# Shaping a minibinder for a Thiofilum sulfur oxidation protein

The target is an Alvin_2107 family globule sulfur oxidation protein from Thiofilum, possibly a single domain of it. The site spans neighbouring helices and an adjoining loop, and the binder is a helical protein of 82 residues.

Target sequence: MNQQYYQAVVTMEQAGTDPEFVQGFQCGYLLIPEREEQRITSAYEAGYAAGKEHDLAAYKQWTQTRK

Starting binder: SLMSLREYITRLIEEDEDLKKLKNYEKVRNNIYYLVDLVEIEGASEKEVLKVLKDIVEGMDSKDRRMLTFYADEILKFRREN

Predicted complex (target, then binder):
Amino acid sequence: MNQQYYQAVVTMEQAGTDPEFVQGFQCGYLLIPEREEQRITSAYEAGYAAGKEHDLAAYKQWTQTRK
Amino acid sequence: SLMSLREYITRLIEEDEDLKKLKNYEKVRNNIYYLVDLVEIEGASEKEVLKVLKDIVEGMDSKDRRMLTFYADEILKFRREN
Repeated sequence: MNQQYYQAVVTMEQAGTDPEFVQGFQCGYLLIPEREEQRITSAYEAGYAAGKEHDLAAYKQWTQTRK
Repeated sequence: SLMSLREYITRLIEEDEDLKKLKNYEKVRNNIYYLVDLVEIEGASEKEVLKVLKDIVEGMDSKDRRMLTFYADEILKFRREN
């Protein structure tokens, strides 16, 4: 049933998305509690918000294809 | 449901070729069954399961995390429906 989540993460992996963003997204989508504040990076925070909002496009700002 | 949570999840795992291809298949599978036992035997709430997941997923790469969280979601859905 969670095929949209699963496929979104596969897409992010294939796009070379910042691993911290991907971890945040995965946690936010399922509402897994955030890591400790001192270990929250900008990418993780953006990912968590995107996951919580089910925003499947935000990852594009966190890929390495931007040169 | 006439099927137990463990039976349901075991059937999903047996049919999941992508899970079996993971480098860390046994570790991820063991964590899936740990969550099953947490719910089925220990009676953990959704909130308690999510707190346990916080610690488990911290050290995983995205593929392992994706697989584990897919099953965690199935476990929690089963709990809500049964």

Every structure and binding outcome here comes from computation, and nothing has been measured. Substitutions are always in the binder, and the partners that binder residues touch are always the target's. Each variant is built on the running best and compared with it, and only improvements are carried forward.

## The central glutamines and their surroundings

The first substitution is Arg65→Gln. The arginine lies against target Gln23 and Gln26, hydrogen bonding to the latter. Following this change, the binder is predicted to bind far more weakly. Gln65 touches both but bonds to Gln23 instead, while binder Glu58 and Ser62 lose contacts. Arginine's reach or charge may help seat the helix.

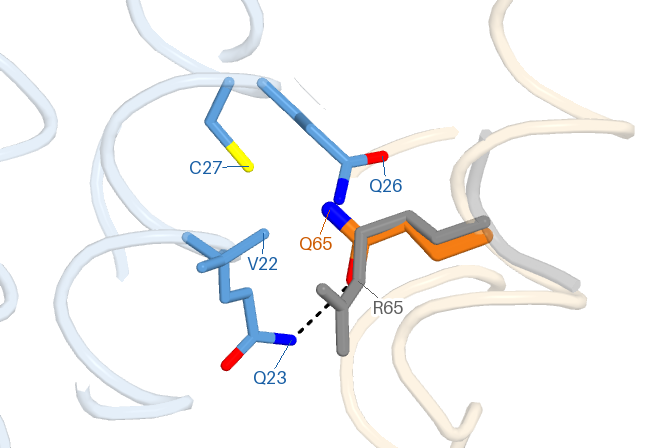
Arg65→Gln beside target Gln23 and Gln26, with the old side chain gray, the new one orange and target residues blue. Dashes in these pictures mark polar contacts in a single prediction; a bond that most other predictions lack is treated as absent in the text.

Arg65→Glu/Asp73→Val/Glu74→Asp replaces the same arginine, an aspartate bonded to target Asn2 and a glutamate grazing Met1. Introduce these and what you get is a steep decline in predicted binding. Glu65 only rests on Gln26, and Val73 scarcely reaches the target. Either lost hydrogen bond could contribute.

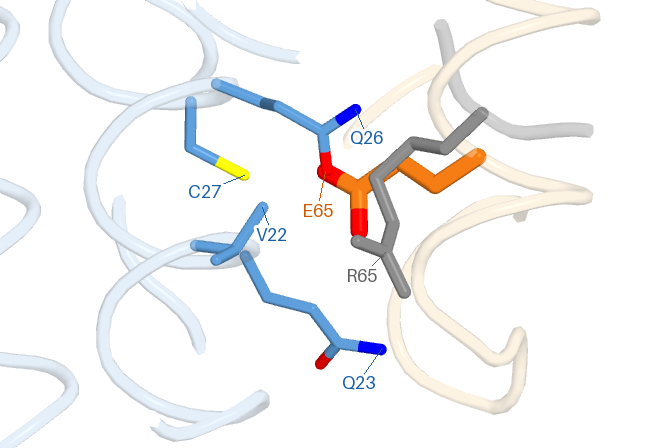
Arg65→Glu beside target Gln23 and Gln26.

Thr69→Ile removes a hydroxyl bonded to target Tyr5. As far as predicted binding goes, this is beneficial, and it joins the running best. Ile69 nestles among Tyr5, Gln26, Leu30 and Ile32, and binder Leu50 now meets Leu30. Filling this largely nonpolar patch apparently outweighs losing the hydrogen bond, along with Glu58's links to Gln23 and Arg35.

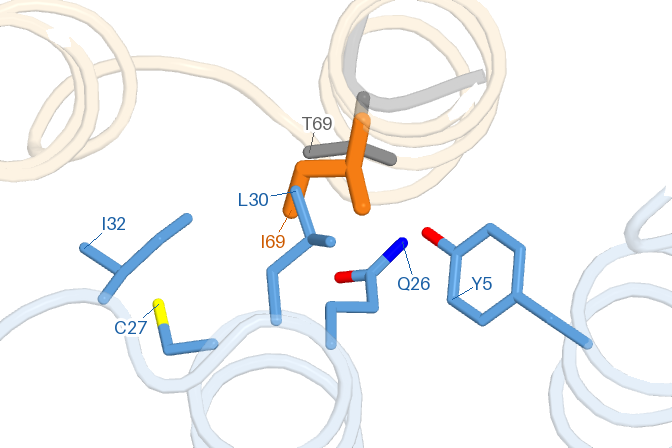
Thr69→Ile among target Tyr5, Gln26, Leu30 and Ile32.

Glu58→Asp shortens a side chain now salt-bridged to target Arg39. Following it, modelled binding is about as strong as before, so glutamate stays. Asp58 keeps the bridge, suggesting that either acid can serve.

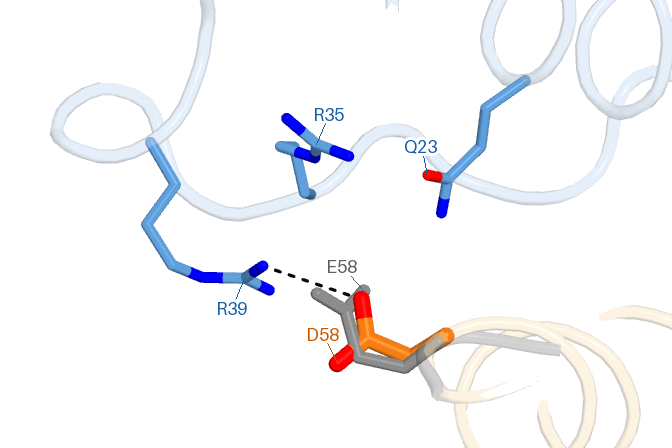
Glu58→Asp near target Arg35 and Arg39.

## The target's first helix and its neighbours

Asp73→Met/Lys77→Glu changes an aspartate resting on target Asn2 and Leu30 and a lysine brushing Met1 and Asn2. Introduce the pair and predicted binding improves, so both are kept. Met73 adds Tyr5 and Tyr29 as partners, Glu77 hydrogen bonds to Asn2, and Glu58 regains Arg35. Flexible, nonpolar methionine plausibly suits the aromatic rings, though neither substitution is tested alone.

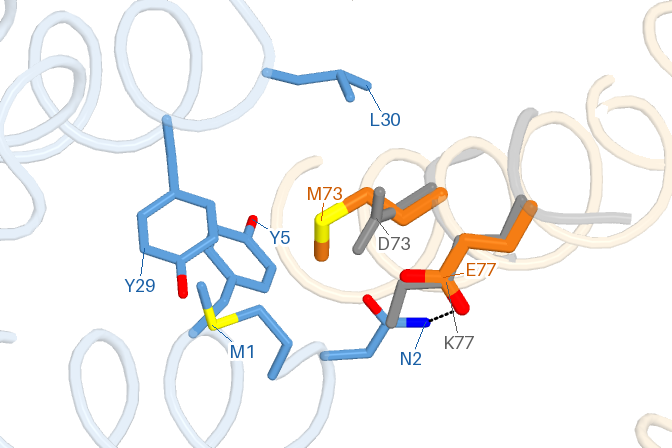
Asp73→Met/Lys77→Glu near target Asn2, Tyr5, Tyr29 and Leu30.

In Lys63→Ala/Arg65→Val/Arg66→Gln, the old lysine grazes target Glu13 and Arg65 holds the glutamines. Arg66 lies along Tyr6, Val9 and Val10, hydrogen bonding to Tyr6 and pairing with Glu13. For computed binding, the combination is strongly detrimental. Ala63 has no lasting partner, Val65 only leans on Gln26, and Gln66 loses Val10 and Glu13. Removing the arginines' long, charged side chains is a likely cause.

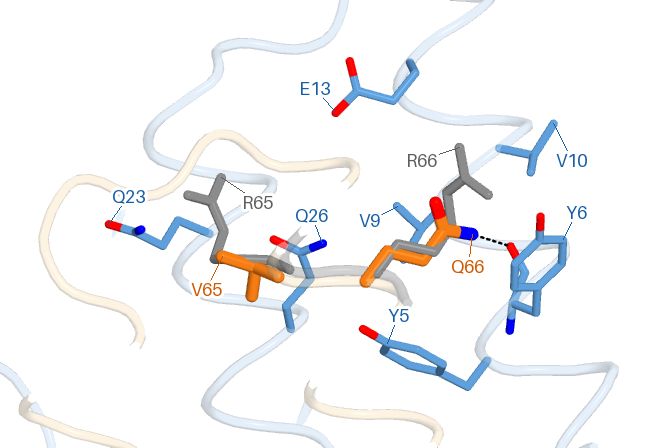
Arg65→Val/Arg66→Gln near target Tyr6, Glu13 and Gln26.

Ser62→Thr/Lys63→Tyr/Glu77→Asn alters a serine bonded to target Glu13, the lysine beside it and the glutamate bonded to Asn2. Following these substitutions, the binder is expected to bind more weakly. Tyr63 settles against Glu13 and Asn77 keeps its bond, but Thr62, now touching Val22, no longer hydrogen bonds to Glu13. Its extra methyl group may misalign the hydroxyl.

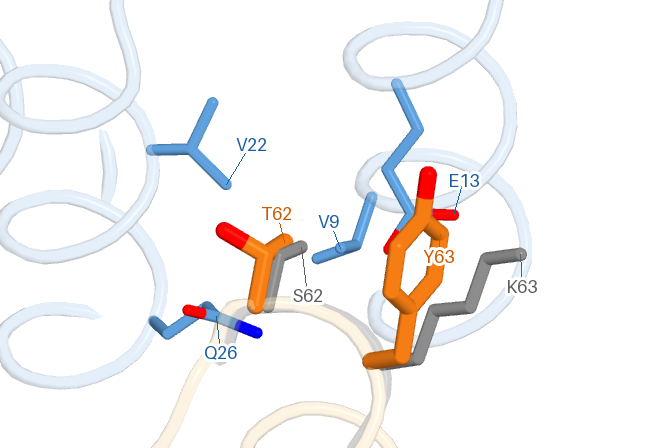
Ser62→Thr/Lys63→Tyr near target Glu13 and Val22.

## The Leu30 region and its flanks

Lys51→Glu/Arg65→Leu/Ala72→Met replaces the arginine on the glutamines, plus a lysine and an alanine that skim target Pro33 and Leu30 respectively. Introduce them and you get a decline in modelled binding. Met72 gains packing against Leu30, and Leu65 touches both glutamines without a hydrogen bond. Salt bridges to Arg35 and Glu36 also disappear, so packing seems not to repay the polar losses.

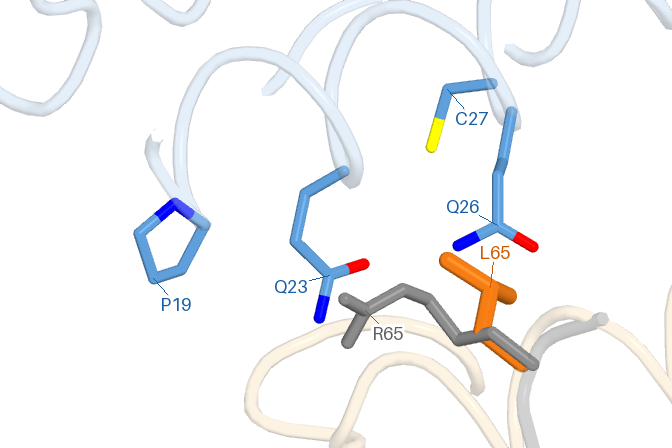
Arg65→Leu beside target Gln23 and Gln26.

Leu50→Lys/Phe70→Val/Ala72→Arg changes that alanine, a leucine on target Leu30 and Ile32, and a phenylalanine on Asn2 and Tyr6. As far as predicted binding goes, the set is detrimental. Lys50 shifts to Pro33, Val70 shifts to Met1 and Tyr5, and Arg72 meets Leu30, while binder Glu74 and Glu77 lose their bonds to Asn2. Poorer nonpolar coverage may be responsible.

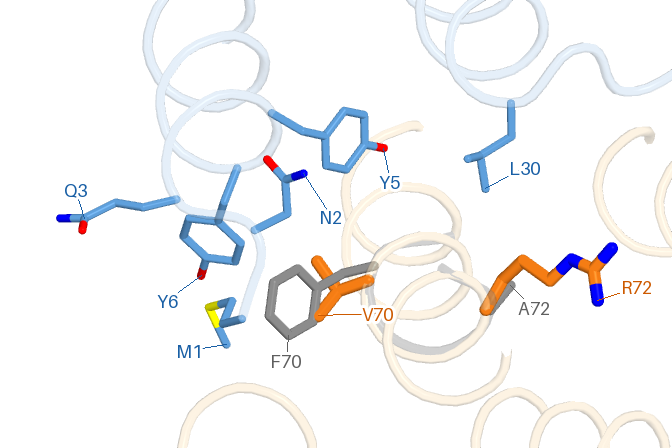
Phe70→Val/Ala72→Arg near target Met1, Tyr5, Tyr6 and Leu30.

Leu50→Asp/Glu58→Arg/Phe70→Tyr revisits that leucine and phenylalanine, along with the glutamate bridging target Arg35 and Arg39. Following these changes, computed binding is weaker. Tyr70 adds a hydrogen bond to Gln3, but Asp50 sits against Leu30 and Leu31, and Arg58 finds no stable partner. A charge against leucines and repulsion between arginines are both plausible costs.

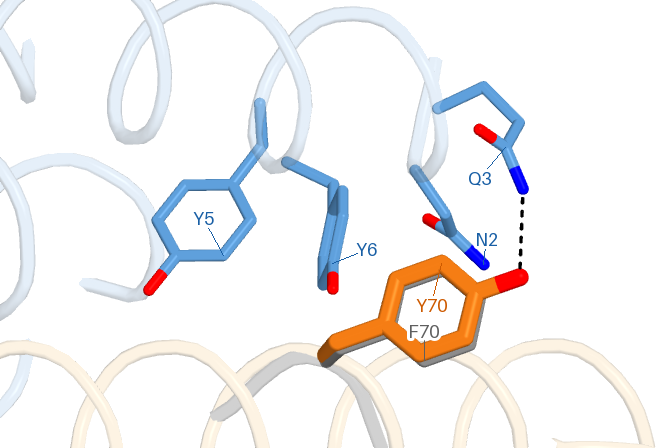
Phe70→Tyr near target Asn2, Gln3 and Tyr6.

Glu58→Arg/Arg65→Ala/Phe70→Arg replaces the partners of the target's arginine pair, its central glutamines and its Asn2 and Tyr6. Introduce all three and predicted binding falls sharply. No reliable bound arrangement emerges, so new contacts cannot be assigned. Disturbing three patches together is probably too much.

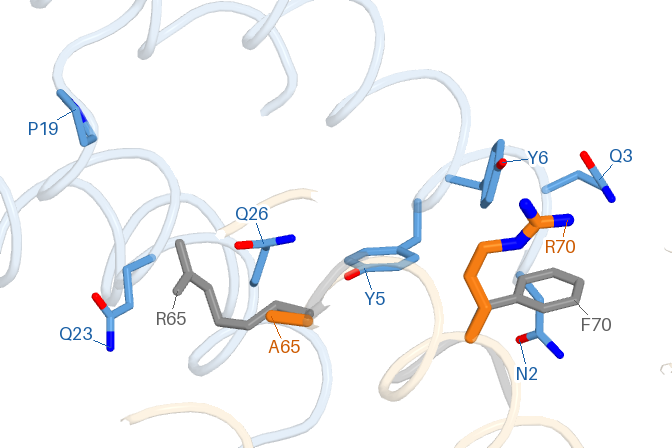
Arg65→Ala/Phe70→Arg, laid onto the earlier design's pose, near target Tyr6, Gln23 and Gln26.

Leu53→Gln/Glu77→Ser changes a leucine against target Ile32 and the glutamate bonded to Asn2. For expected binding, the pair is highly detrimental. Gln53 still touches Ile32, while Ser77 disengages. A polar amide on a nonpolar surface may add to the cost of the lost bond.

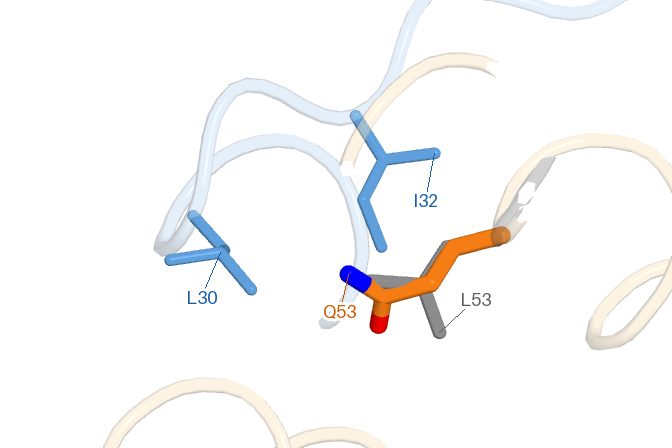
Leu53→Gln beside target Leu30 and Ile32.

## Along the binder's fifth helix

Arg66→Pro replaces the arginine stretching from target Tyr6 to Glu13. Following this substitution, the binder is predicted to bind far more weakly. Its placement is too uncertain to read contacts from. Proline cannot form arginine's salt bridge and, lacking a backbone NH, may also distort the helix.

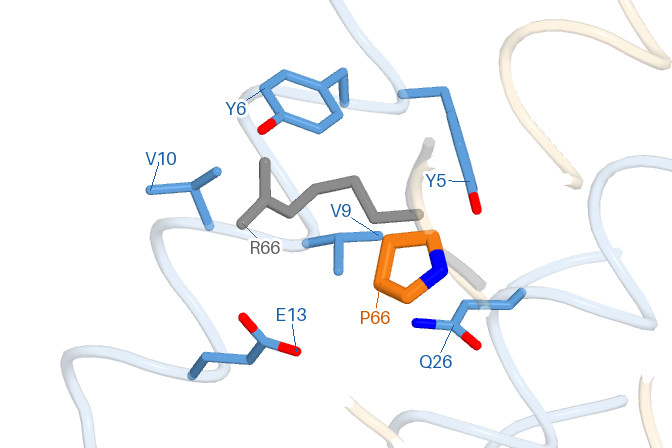
Arg66→Pro near target Tyr6, Val9, Val10 and Glu13.

Leu53→Thr/Met73→Leu shortens the leucine on target Ile32 and the methionine among Asn2, Tyr5, Tyr29 and Leu30. Introduce both and the result is a decline in computed binding. The new residues keep the same partners, although salt bridges to Arg35 and Glu36 vanish elsewhere. The contacts do not clearly explain the result.

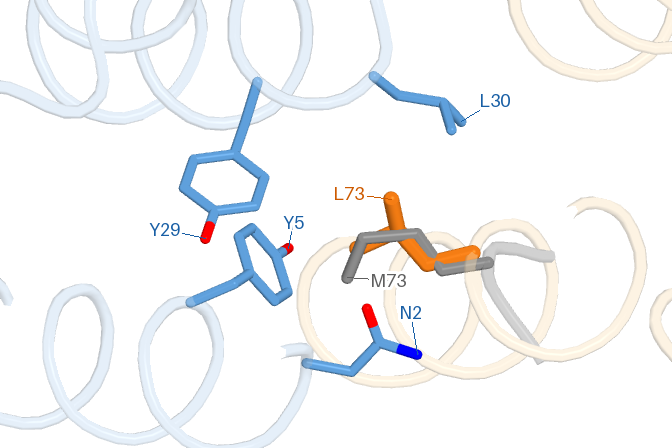
Met73→Leu among target Asn2, Tyr5, Tyr29 and Leu30.

In Leu2→Asn/Lys63→Pro/Leu76→Phe, binder Leu2 has no regular partner, while Lys63 and Leu76 only brush target Glu13 and Leu30 respectively. As far as modelled binding goes, the trio is beneficial, and all three enter the running best. Pro63 now rests on Glu13 and Phe76 on Leu30, with binder Asn2 still uninvolved. The larger ring may cover Leu30 better, and proline is often tolerated near a helix's start, but the credit cannot be divided.

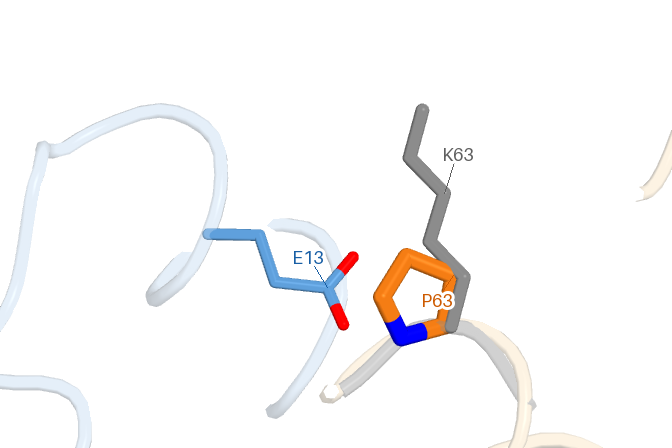
Lys63→Pro beside target Glu13.

Arg66→Tyr puts a ring in place of the arginine contacting target Tyr6, Val9, Val10 and Glu13. Following it, predicted binding is much weaker. Tyr66 lies on Tyr5, Tyr6 and Val9, but the salt bridge is gone, and binder Ser62 and Pro63 lose their packing against Glu13. The charge pair probably anchors this end of the helix.

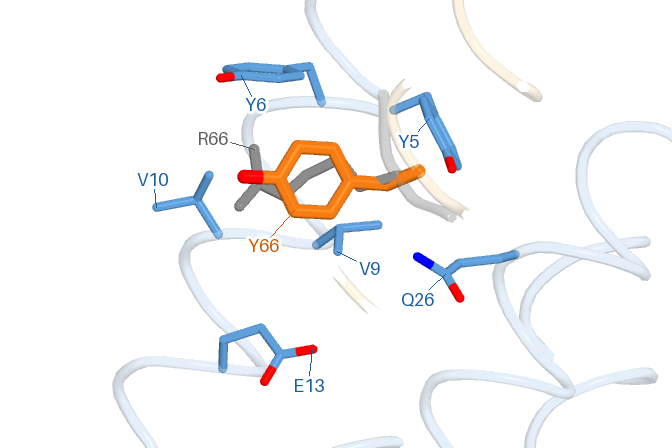
Arg66→Tyr near target Tyr5, Tyr6, Val9 and Glu13.

Arg66→Phe/Glu77→Ser changes the same arginine and the glutamate bonded to target Asn2. Introduce these and what you get is a large drop in expected binding. Ser77 keeps the bond this time, while Phe66 repeats tyrosine's contacts and losses, again pointing to the missing arginine.

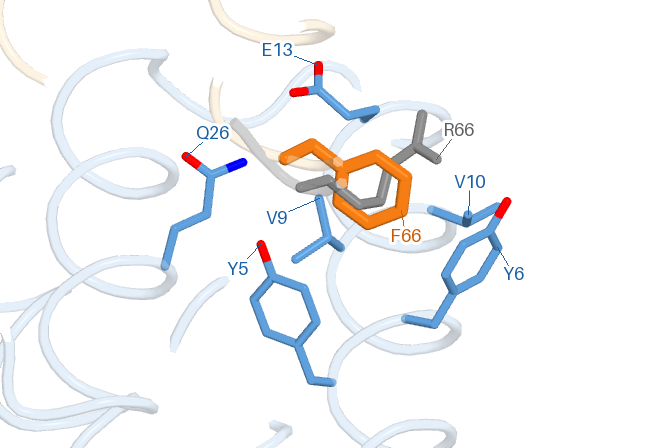
Arg66→Phe near target Tyr5, Tyr6, Val9 and Glu13.

## The target's charged loop

Lys54→His/Arg65→Glu/Ala72→Val replaces a lysine that touches target Pro33 and pairs with Glu36, the arginine on the glutamines, and the alanine skimming Leu30. For predicted binding, this is detrimental. His54 bonds to Pro33's backbone, Glu65 bonds to Gln23, and Val72 meets Leu30. These gains apparently fail to offset losses that include the Glu36 bridge and Arg65's bond to Gln26.

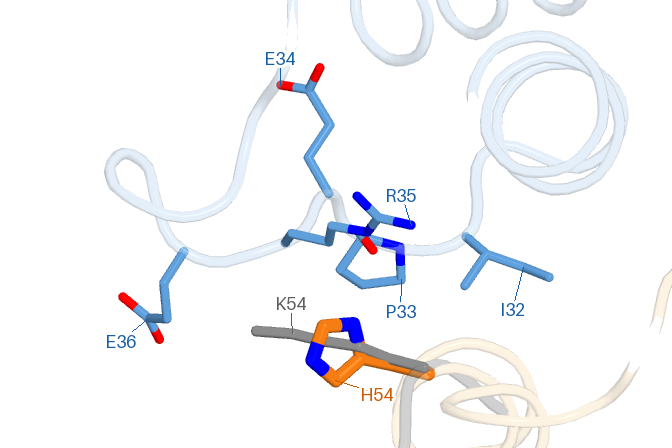
Lys54→His beside target Pro33 and Glu36.

Ile41→Val/Ala44→Lys/Glu58→Asp changes two residues without lasting target contact and the glutamate bridging Arg35 and Arg39. Following these substitutions, computed binding is about as strong as before, and none is kept. Val41 and Lys44 remain uninvolved, and Asp58 holds only Arg39, suggesting that the Arg35 bridge is dispensable.

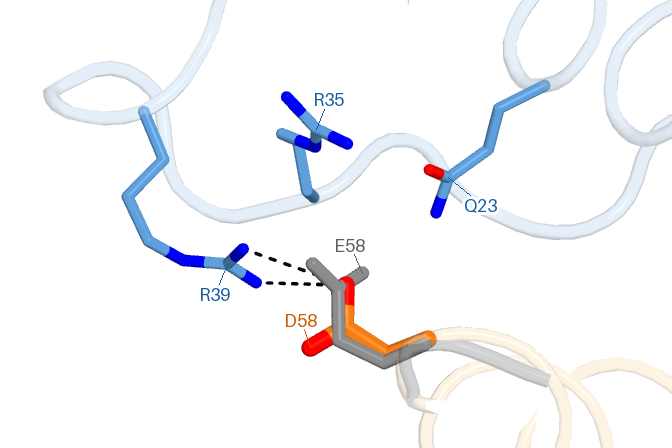
Glu58→Asp near target Arg35 and Arg39.

## The whole interface

The overall best design carries Leu2→Asn/Lys63→Pro/Thr69→Ile/Asp73→Met/Leu76→Phe/Lys77→Glu and is predicted to bind far better than the start.

Final binder: SNMSLREYITRLIEEDEDLKKLKNYEKVRNNIYYLVDLVEIEGASEKEVLKVLKDIVEGMDSPDRRMLIFYAMEIFEFRREN

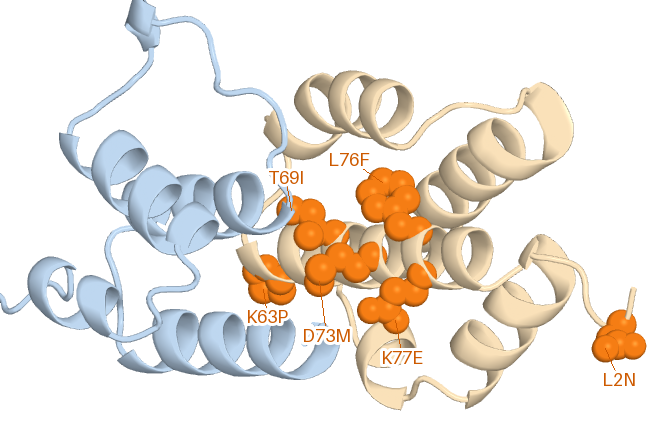
The final complex, with the target pale blue, the binder pale orange and side chains that differ from the start as orange spheres.

The predictions favor two arginines beside a nonpolar patch. Binder Arg65 engages target Gln23 and Gln26, while Arg66 runs along Tyr6, Val9 and Val10 to Glu13. Every variant replacing either fares worse, including single substitutions at each position. Around target Tyr5, Tyr29, Leu30 and Ile32, the preference is for substantial hydrophobic side chains. Ile69 has direct support, whereas the evidence for Leu50, Leu53, Met73 and Phe76 comes from combined changes, as it does for Phe70 on target Tyr6.

At the rim, the predictions favor an acid of either length at binder position 58 and, more tentatively, Ser62 and Pro63 at target Glu13, Lys54 at Glu36, and Glu77 at Asn2. They argue against polar or charged residues at binder positions 50 and 53, a positive charge facing the target's arginines, and trading either binder arginine for a side chain that offers packing alone.